# Reshaping a minibinder for superoxide dismutase

The target is superoxide dismutase.

Target sequence: MKYTLPQLPYSYDALEPYIDATTMEIHHTKHHQAYIDKVNPILTKYPEFENKTLEEILRDLNNLNIDEKDKIIIRNHGGGTINHNLFWQIMGPQKEVDENLKKEVEETFGGVEEFKKIFSETALNHFGSGWAWLVKDENGKLKVYSLPNQDSPYLLGHIPIIGLDVWEHAYYLQYQNRRAEYIQNWWNVLKLL

Starting binder sequence: RTTEEAVKEFSLNQGQPFETKEDIKEYVKEYGSQAPFTEEDIELLKELFPDEFEELKEKYIDN

Backbone model:
């Protein structure tokens, strides 16, 4: 399956003042595109991938009978591709609350505000580049954790629901070293809750 | 283009500042296999590190 850069469901300035338009444009048109461009040749190299998604491929990555260097590219750039596909879709200028998710979050964490605290601490405390994740684990239970770089929760057999990019490219132009301020402002543009 | 101009352009494309080409080399060593390098970024790295580029690419970007 060959990937293309998705059109954003909003304009590059739609998340202002919480995420600046310049970051949104670079992050989408340059960074996301670069991940796609790197992974696509690998996806077309193997006929067995013709009808598979990156999510499916990443879930089974260790079991694939393909070149080990191609596995590394799929992990890193395939992860980057699907992480950003999700990232754009869960953000927006207006709330589109998922009531079933909100209920599960309340039941699991004791409240939406308690969840936000746990998730924000996870994102803040992640050392280096990576993502903070809300996932469903193999038992269908909600979990919060971080992963380094562009590693996807699909590598663990988990299904990502919410992801926050904490690579410096996601926030440095507006926030510099102030990751905590980026995280707090990002809650205004997460549309699901 | 000058070294300074190439460093500035790479910094803008990556969305974070680098002050020197040595800062960029350390970034490539730490994040090269995971960072989102466009074709323009790869050409900037080749321009900044003409003698080292093939080794940097093989060791840190294509690994």
């Amino acid at each position: 399956m060959k990937y293309t850069l998705p059109q954003l469901p909003y304009s590059y300035d739609a998340l202002e003042p919480y995420i600046d338009a310049t970051t949104m444009e670079i992050h989408h048109t340059k960074h996301h595109q670069a991940y796609i461009d790197k992974v696509n040749p690998i996806l077309t190299k193997y006929p067995e991938f013709e009808n598979k998604t990156l999510e499916e491929i990443l879930r089974d990555l260790n079991n694939l009978n393909i070149d080990e260097k191609d596995k590394i590219i799929i992990r890193n750039h395939g992860g980057g591709t699907i992480n950003h596909n999700l990232f754009w879709q869960i953000m927006g200028p207006q709330k589109e609350v998922d009531e079933n998710l909100k209920k599960e979050v309340e039941e699991t964490f004791g409240g939406v505000e308690e969840f936000k605290k746990i998730f924000s601490e996870t994102a803040l405390n992640h050392f280096g580049s990576g993502w903070a994740w809300l996932v469903k684990d193999e038992n269908g239970k909600l979990k919060v954790y971080s992963l380094p770089n562009q590693d996807s929760p699909y590598l663990l057999g988990h299904i990502p629901i919410i992801g926050l990019d904490v690579w410096e490219h996601a926030y440095y132009l507006q926030y510099q070293n102030r990751r905590a301020e980026y995280i707090q402002n990002w809650w205004n543009v997460l549309k699901l809750l | 283009r000058t070294t300074e101009e190439a460093v500035k352009e790479f910094s803008l494309n990556q969305g974070q500042p680098f002050e020197t080409k040595e800062d960029i080399k350390e970034y490539v060593k730490e994040y090269g296999s995971q960072a989102p390098f466009t074709e323009e970024d790869i050409e900037l790295l080749k321009e900044l590190f003409p003698d080292e580029f093939e080794e940097l690419k093989e060791k840190y970007i294509d690994n």

Nothing here is measured in a lab: every structure and every outcome is a computer prediction.

## Around the target's Lys30 and Asn76

Problem: What does N13W+Q14H, in the binder's first helix, do to the starting design?

Solution: The ranking is about the same, and the starting design stays. Binder Asn13 hydrogen-bonds to target Lys30, whereas Trp13 rests against that lysine, and both make a backbone hydrogen bond to target His31. Binder position 14 only grazes target His31 and His169, as glutamine or histidine. The new packing may roughly offset the lost hydrogen bond.

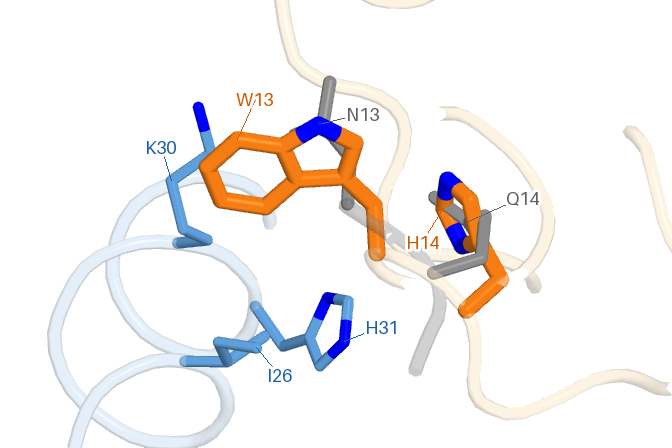
N13W+Q14H beside target Ile26, Lys30 and His31, with old side chains in gray, new ones in orange and target residues in blue. These views use one predicted model apiece and draw its polar contacts as dashes; the description keeps to bonds found in a majority of the models.

Problem: How does the loop substitution S33L fare?

Solution: Predicted affinity rises, and Leu33 is carried forward. Like the serine before it, binder Leu33 makes backbone hydrogen bonds to target Asn76 and His77, so these contacts do not explain the gain. Leucine may steady the loop or suit the nearby nonpolar Ile72 of the target.

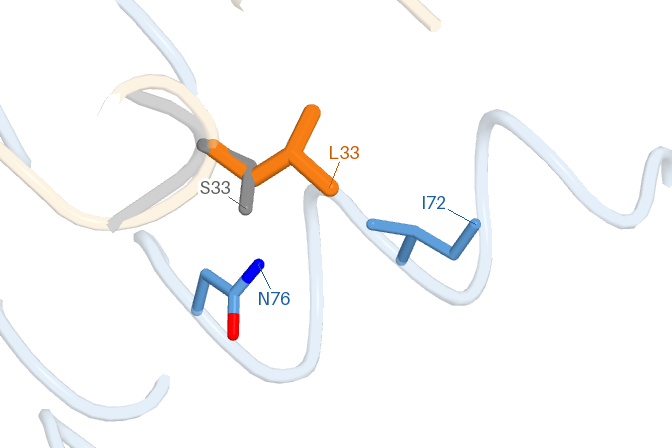
S33L beside target Ile72 and Asn76.

## The target surface from Trp167 to Tyr172

Problem: With Leu33 in place, what comes of Y31E+Q34S?

Solution: The design ranks far lower, and the pair is dropped. Binder Tyr31 lies against target Ser129 and Trp167, while binder Gln34 meets target Asn76, Asn149 and Trp167 and makes a backbone hydrogen bond to Tyr35. With both replaced, the model cannot place the binder reliably. Lost cover over Trp167 is a plausible cause, though this trial cannot separate the substitutions.

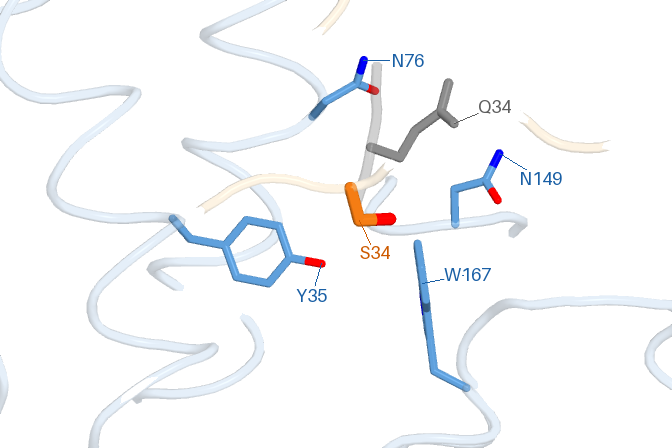
Q34S, overlaid on the earlier design's pose, with target Tyr35, Asn76, Asn149 and Trp167.

Problem: What does Y31E do by itself?

Solution: Predicted binding is much weaker, so Tyr31 stays. The binder again has no dependable position, and Y31E alone is enough to cause that. In this design, the aromatic ring against target Ser129 and Trp167 seems to provide support that a flexible, charged glutamate cannot.

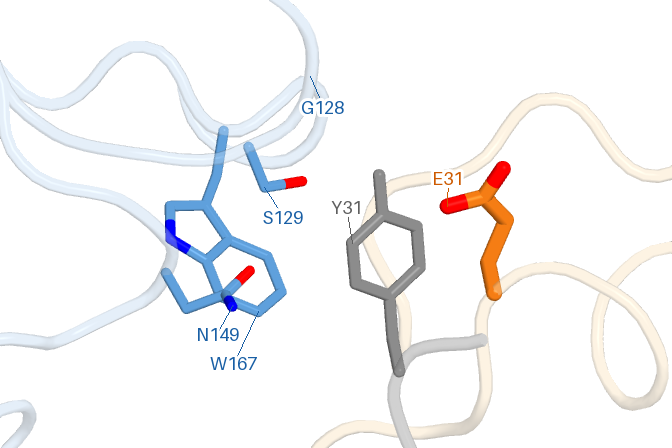
Y31E, overlaid on the earlier design's pose, with target Gly128, Ser129, Asn149 and Trp167.

Problem: What is the effect of Q16Y, in the loop after the binder's first helix?

Solution: It is predicted to be harmful and is not kept. In the best design so far, binder Gln16 leans on target Tyr172, and Tyr16 reaches target Glu168 as well. The contacts offer no clear reason for the decline, a reminder that touching more of the target need not improve a design.

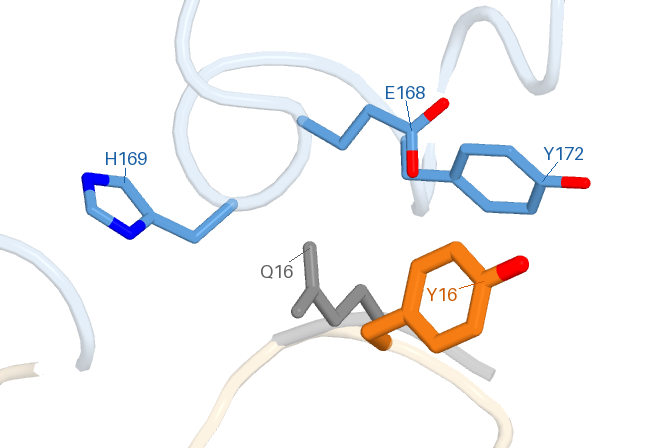
Q16Y with target Glu168, His169 and Tyr172.

## Around the target's Lys38 and His31

Problem: How does D62L, in the binder's fourth helix, change the prediction?

Solution: Predicted affinity falls sharply, and Asp62 is retained. This aspartate forms a salt bridge with target Lys38. Leucine is similar in size but has no charge to pair with the lysine, which probably explains why the model no longer finds a convincing complex.

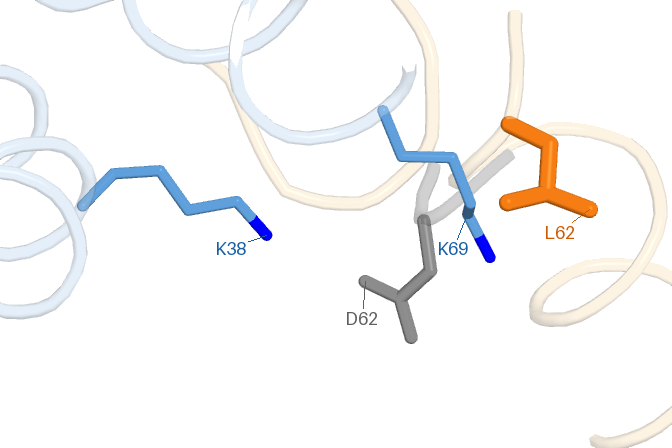
D62L, overlaid on the earlier design's pose, with target Lys38 and Lys69.

Problem: What happens with Q14F+G15S, where the binder's first helix runs into a loop?

Solution: By the model, the variant is far less likely to bind, and it is set aside. Beforehand, binder Gln14 makes a backbone hydrogen bond to target His31, and binder Gly15 skims target His31, Glu168, His169, Tyr172 and Leu173. Afterward, the binder's placement is uncertain. The bulky phenylalanine, the polar serine or both could be responsible.

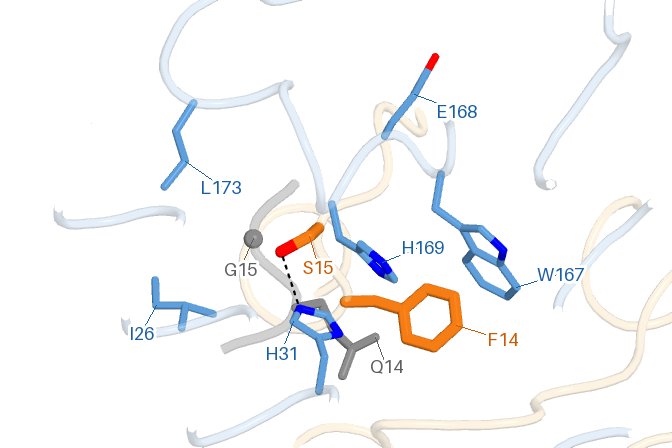
Q14F+G15S among target Ile26, His31, Trp167, Glu168, His169 and Leu173.

Problem: How does the binder respond to an aromatic side chain at position 62, in D62W?

Solution: It ranks far lower, so Asp62 remains. The salt bridge to target Lys38 is gone, and no trustworthy arrangement emerges. With leucine and tryptophan faring alike, the likeliest reading is that this site needs the negative charge, and hydrophobic bulk cannot replace it.

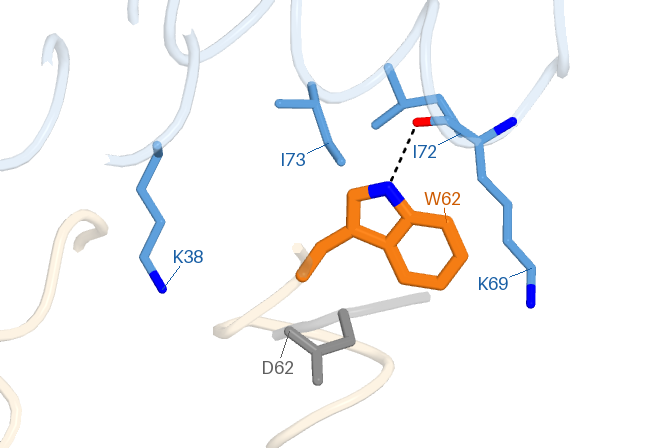
D62W near target Lys38, Lys69, Ile72 and Ile73.

## From the target's Ile26 to Glu168 and His169

Problem: What does the combination G15L+Y31E do?

Solution: Predicted binding is stronger, and both substitutions join Leu33 in the best design so far. Where Gly15 hardly reaches the target, binder Leu15 nestles against target Thr23, Ile26, His31 and His169, and binder Leu12 now meets Ile26 too. There are losses as well. Binder Glu31 only brushes target Asn149 and Trp167, giving up the tyrosine's packing, and the backbone hydrogen bonds from binder Leu33 to target Asn76 and binder Gln34 to target Tyr35 disappear.

Because Y31E alone ranks far lower in the same background, G15L accounts for the recovery. Leucine probably supplies a hydrophobic anchor that makes Tyr31 dispensable. This does not show that glutamate is itself an improvement.

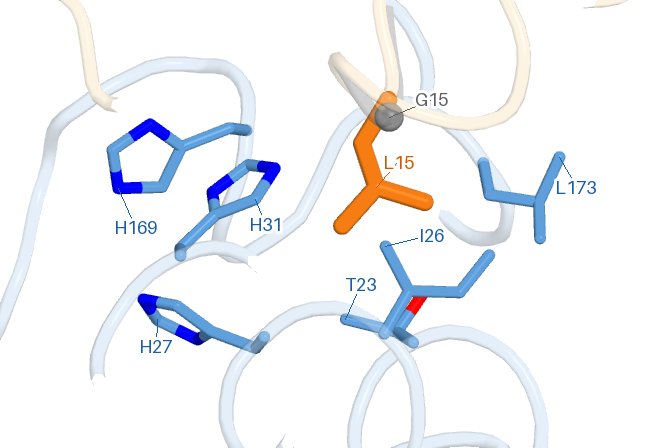
G15L with target Thr23, Ile26, His27, His31, His169 and Leu173.

Problem: Next to the binder's new Leu15, what does Q16M do?

Solution: Predicted affinity drops steeply, and Gln16 stays. The glutamine has only glancing contact with target Glu168 and His169, yet with methionine the model cannot settle on a bound position. Such light contacts do not explain so large an effect.

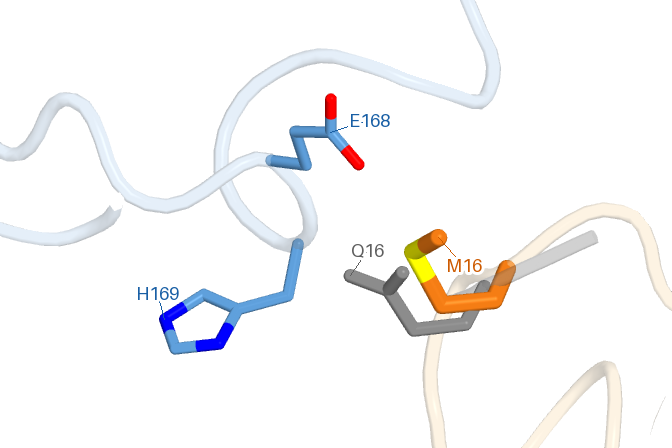
Q16M beside target Glu168 and His169.

Problem: What follows from L15G+P36V, which alters two binder loops?

Solution: The pair is predicted to be very harmful and is discarded. Glycine removes the side chain that fits against target Thr23, Ile26, His31 and His169, while valine replaces a rigid proline seated on target His31 and Tyr35. No reliable complex remains. Pairing binder Gly15 with Glu31 has fared badly before, so losing Leu15 may be enough, and the cost of P36V is unknown.

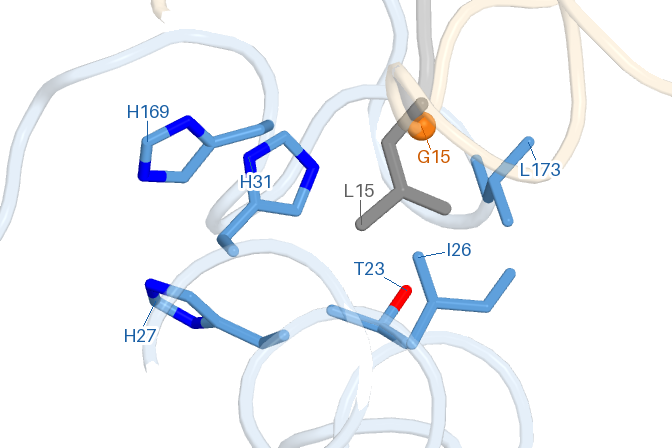
L15G with target Thr23, Ile26, His27, His31, His169 and Leu173.

Problem: What is the result of E19K, a charge reversal in a binder loop?

Solution: The design ranks far lower, and Glu19 is kept. This glutamate has no consistent contact with the target, so contacts cannot explain why the lysine variant lacks a clear placement. The reversal might disturb the binder's own loop or its longer-range electrostatics.

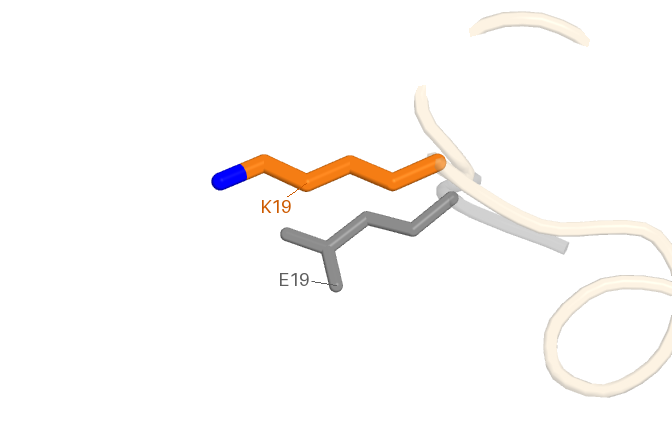
E19K, overlaid on the earlier design's pose, with no target residue close enough to draw.

Problem: How does E9L+Q16M compare with the best design so far?

Solution: It ranks higher, and both substitutions are carried forward. Binder Met16 presses against target Glu168, which Gln16 only grazes. The backbone hydrogen bonds from binder Leu33 to target Asn76 and binder Gln34 to target Tyr35 return, while a salt bridge between binder Glu40 and target Lys30 is lost.

Since Q16M alone ranks far lower in this background, E9L makes the difference, although neither Glu9 nor Leu9 keeps any regular contact with the target. Leucine may stabilize the binder's first helix and so position the loop beyond it. Whether E9L would help without Met16 is untested.

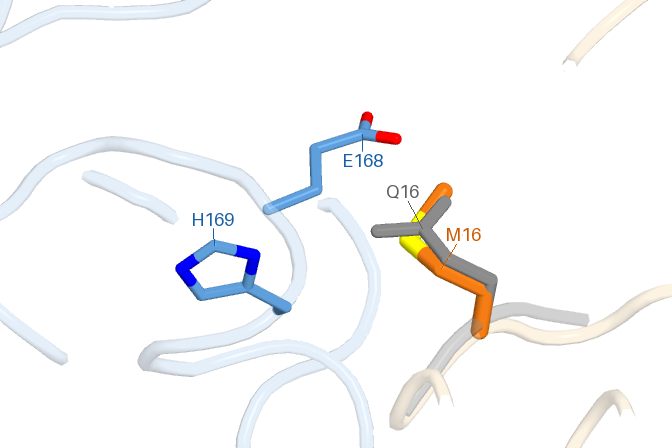
Q16M, from E9L+Q16M, beside target Glu168 and His169.

## Beside the target's Tyr35 and Tyr172

Problem: What does Q34S do as a single substitution in this design?

Solution: The model finds it more likely to bind, and Ser34 is adopted. The serine keeps the glutamine's backbone hydrogen bond to target Tyr35 and still sits against target Asn76, Asn149 and Trp167. With the partners unchanged, the reason is unclear, though a shorter side chain may fit with less strain. The result also suggests that Y31E drives the earlier decline with Y31E+Q34S, although the backgrounds differ.

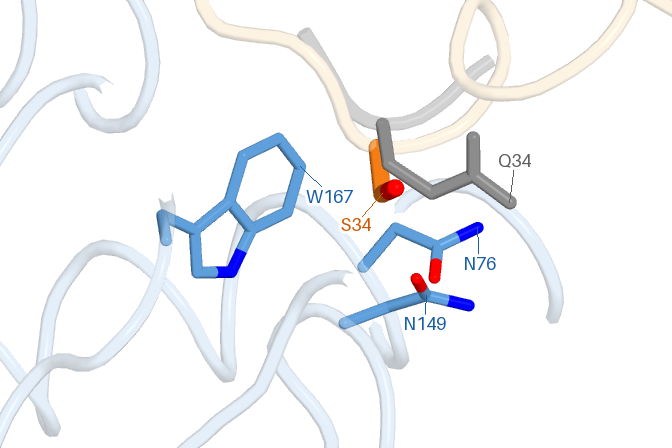
Q34S with target Asn76, Asn149 and Trp167.

Problem: What effect does Q14N+P17F have?

Solution: Predicted binding is far weaker, and neither substitution is kept. Binder Asn14, like Gln14, lightly touches target His31 and His169. Binder Pro17 lies snugly against target Tyr172, whereas the larger Phe17 scarcely meets it. Losing proline's fit and backbone rigidity is a plausible cause, but neither substitution is tried alone.

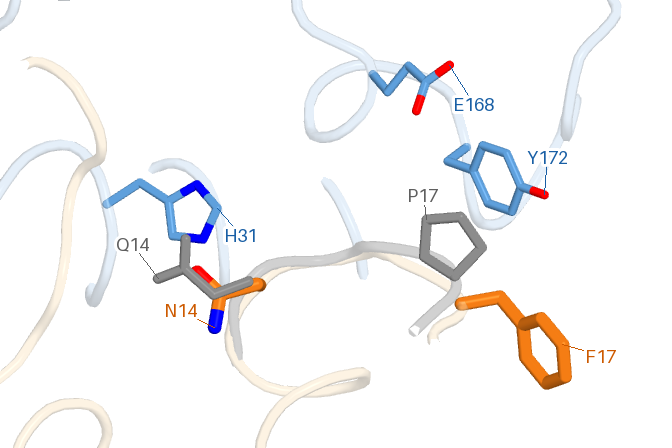
Q14N+P17F with target His31, Glu168 and Tyr172.

## The interface as a whole

The best design overall carries E9L+G15L+Q16M+Y31E+S33L+Q34S. It ranks far higher than the start, and the model is confident in its interface.

Final binder sequence: RTTEEAVKLFSLNQLMPFETKEDIKEYVKEEGLSAPFTEEDIELLKELFPDEFEELKEKYIDN

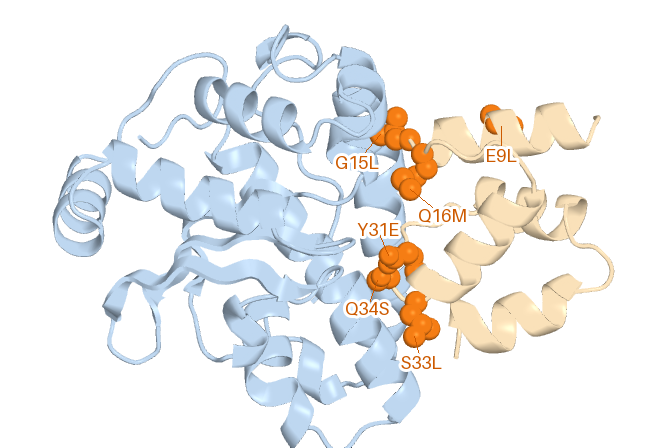
The whole final complex, with the target in pale blue, the binder in pale orange and side chains that differ from the start as orange spheres.

The predictions favor a hydrophobic anchor at binder position 15, where leucine sits among target Thr23, Ile26, His27, His31 and His169, with binder Leu12 also covering Ile26. Alongside it, they favor binder Met16 against target Glu168 and His169, provided Leu9 is present, and binder Pro17 against target Tyr172.

In the binder's other contacting loop, they favor leucine at 33 and a small serine at 34, with backbone hydrogen bonds to target Asn76, His77 and Tyr35. Binder Pro36 rests on target His31, Tyr35 and His169, and binder Asn13 and Thr38 engage target Lys30. Binder position 31 appears to need its aromatic ring unless Leu15 is present, and in the final design Glu31 hydrogen-bonds to target Ser129. At binder position 62, an acidic side chain facing target Lys38 is preferred.

On the binder, the predictions argue against hydrophobic replacements for Asp62, lysine at 19, tyrosine at 16, Met16 without Leu9, Glu31 together with Gly15, and the pairs Q14F+G15S and Q14N+P17F.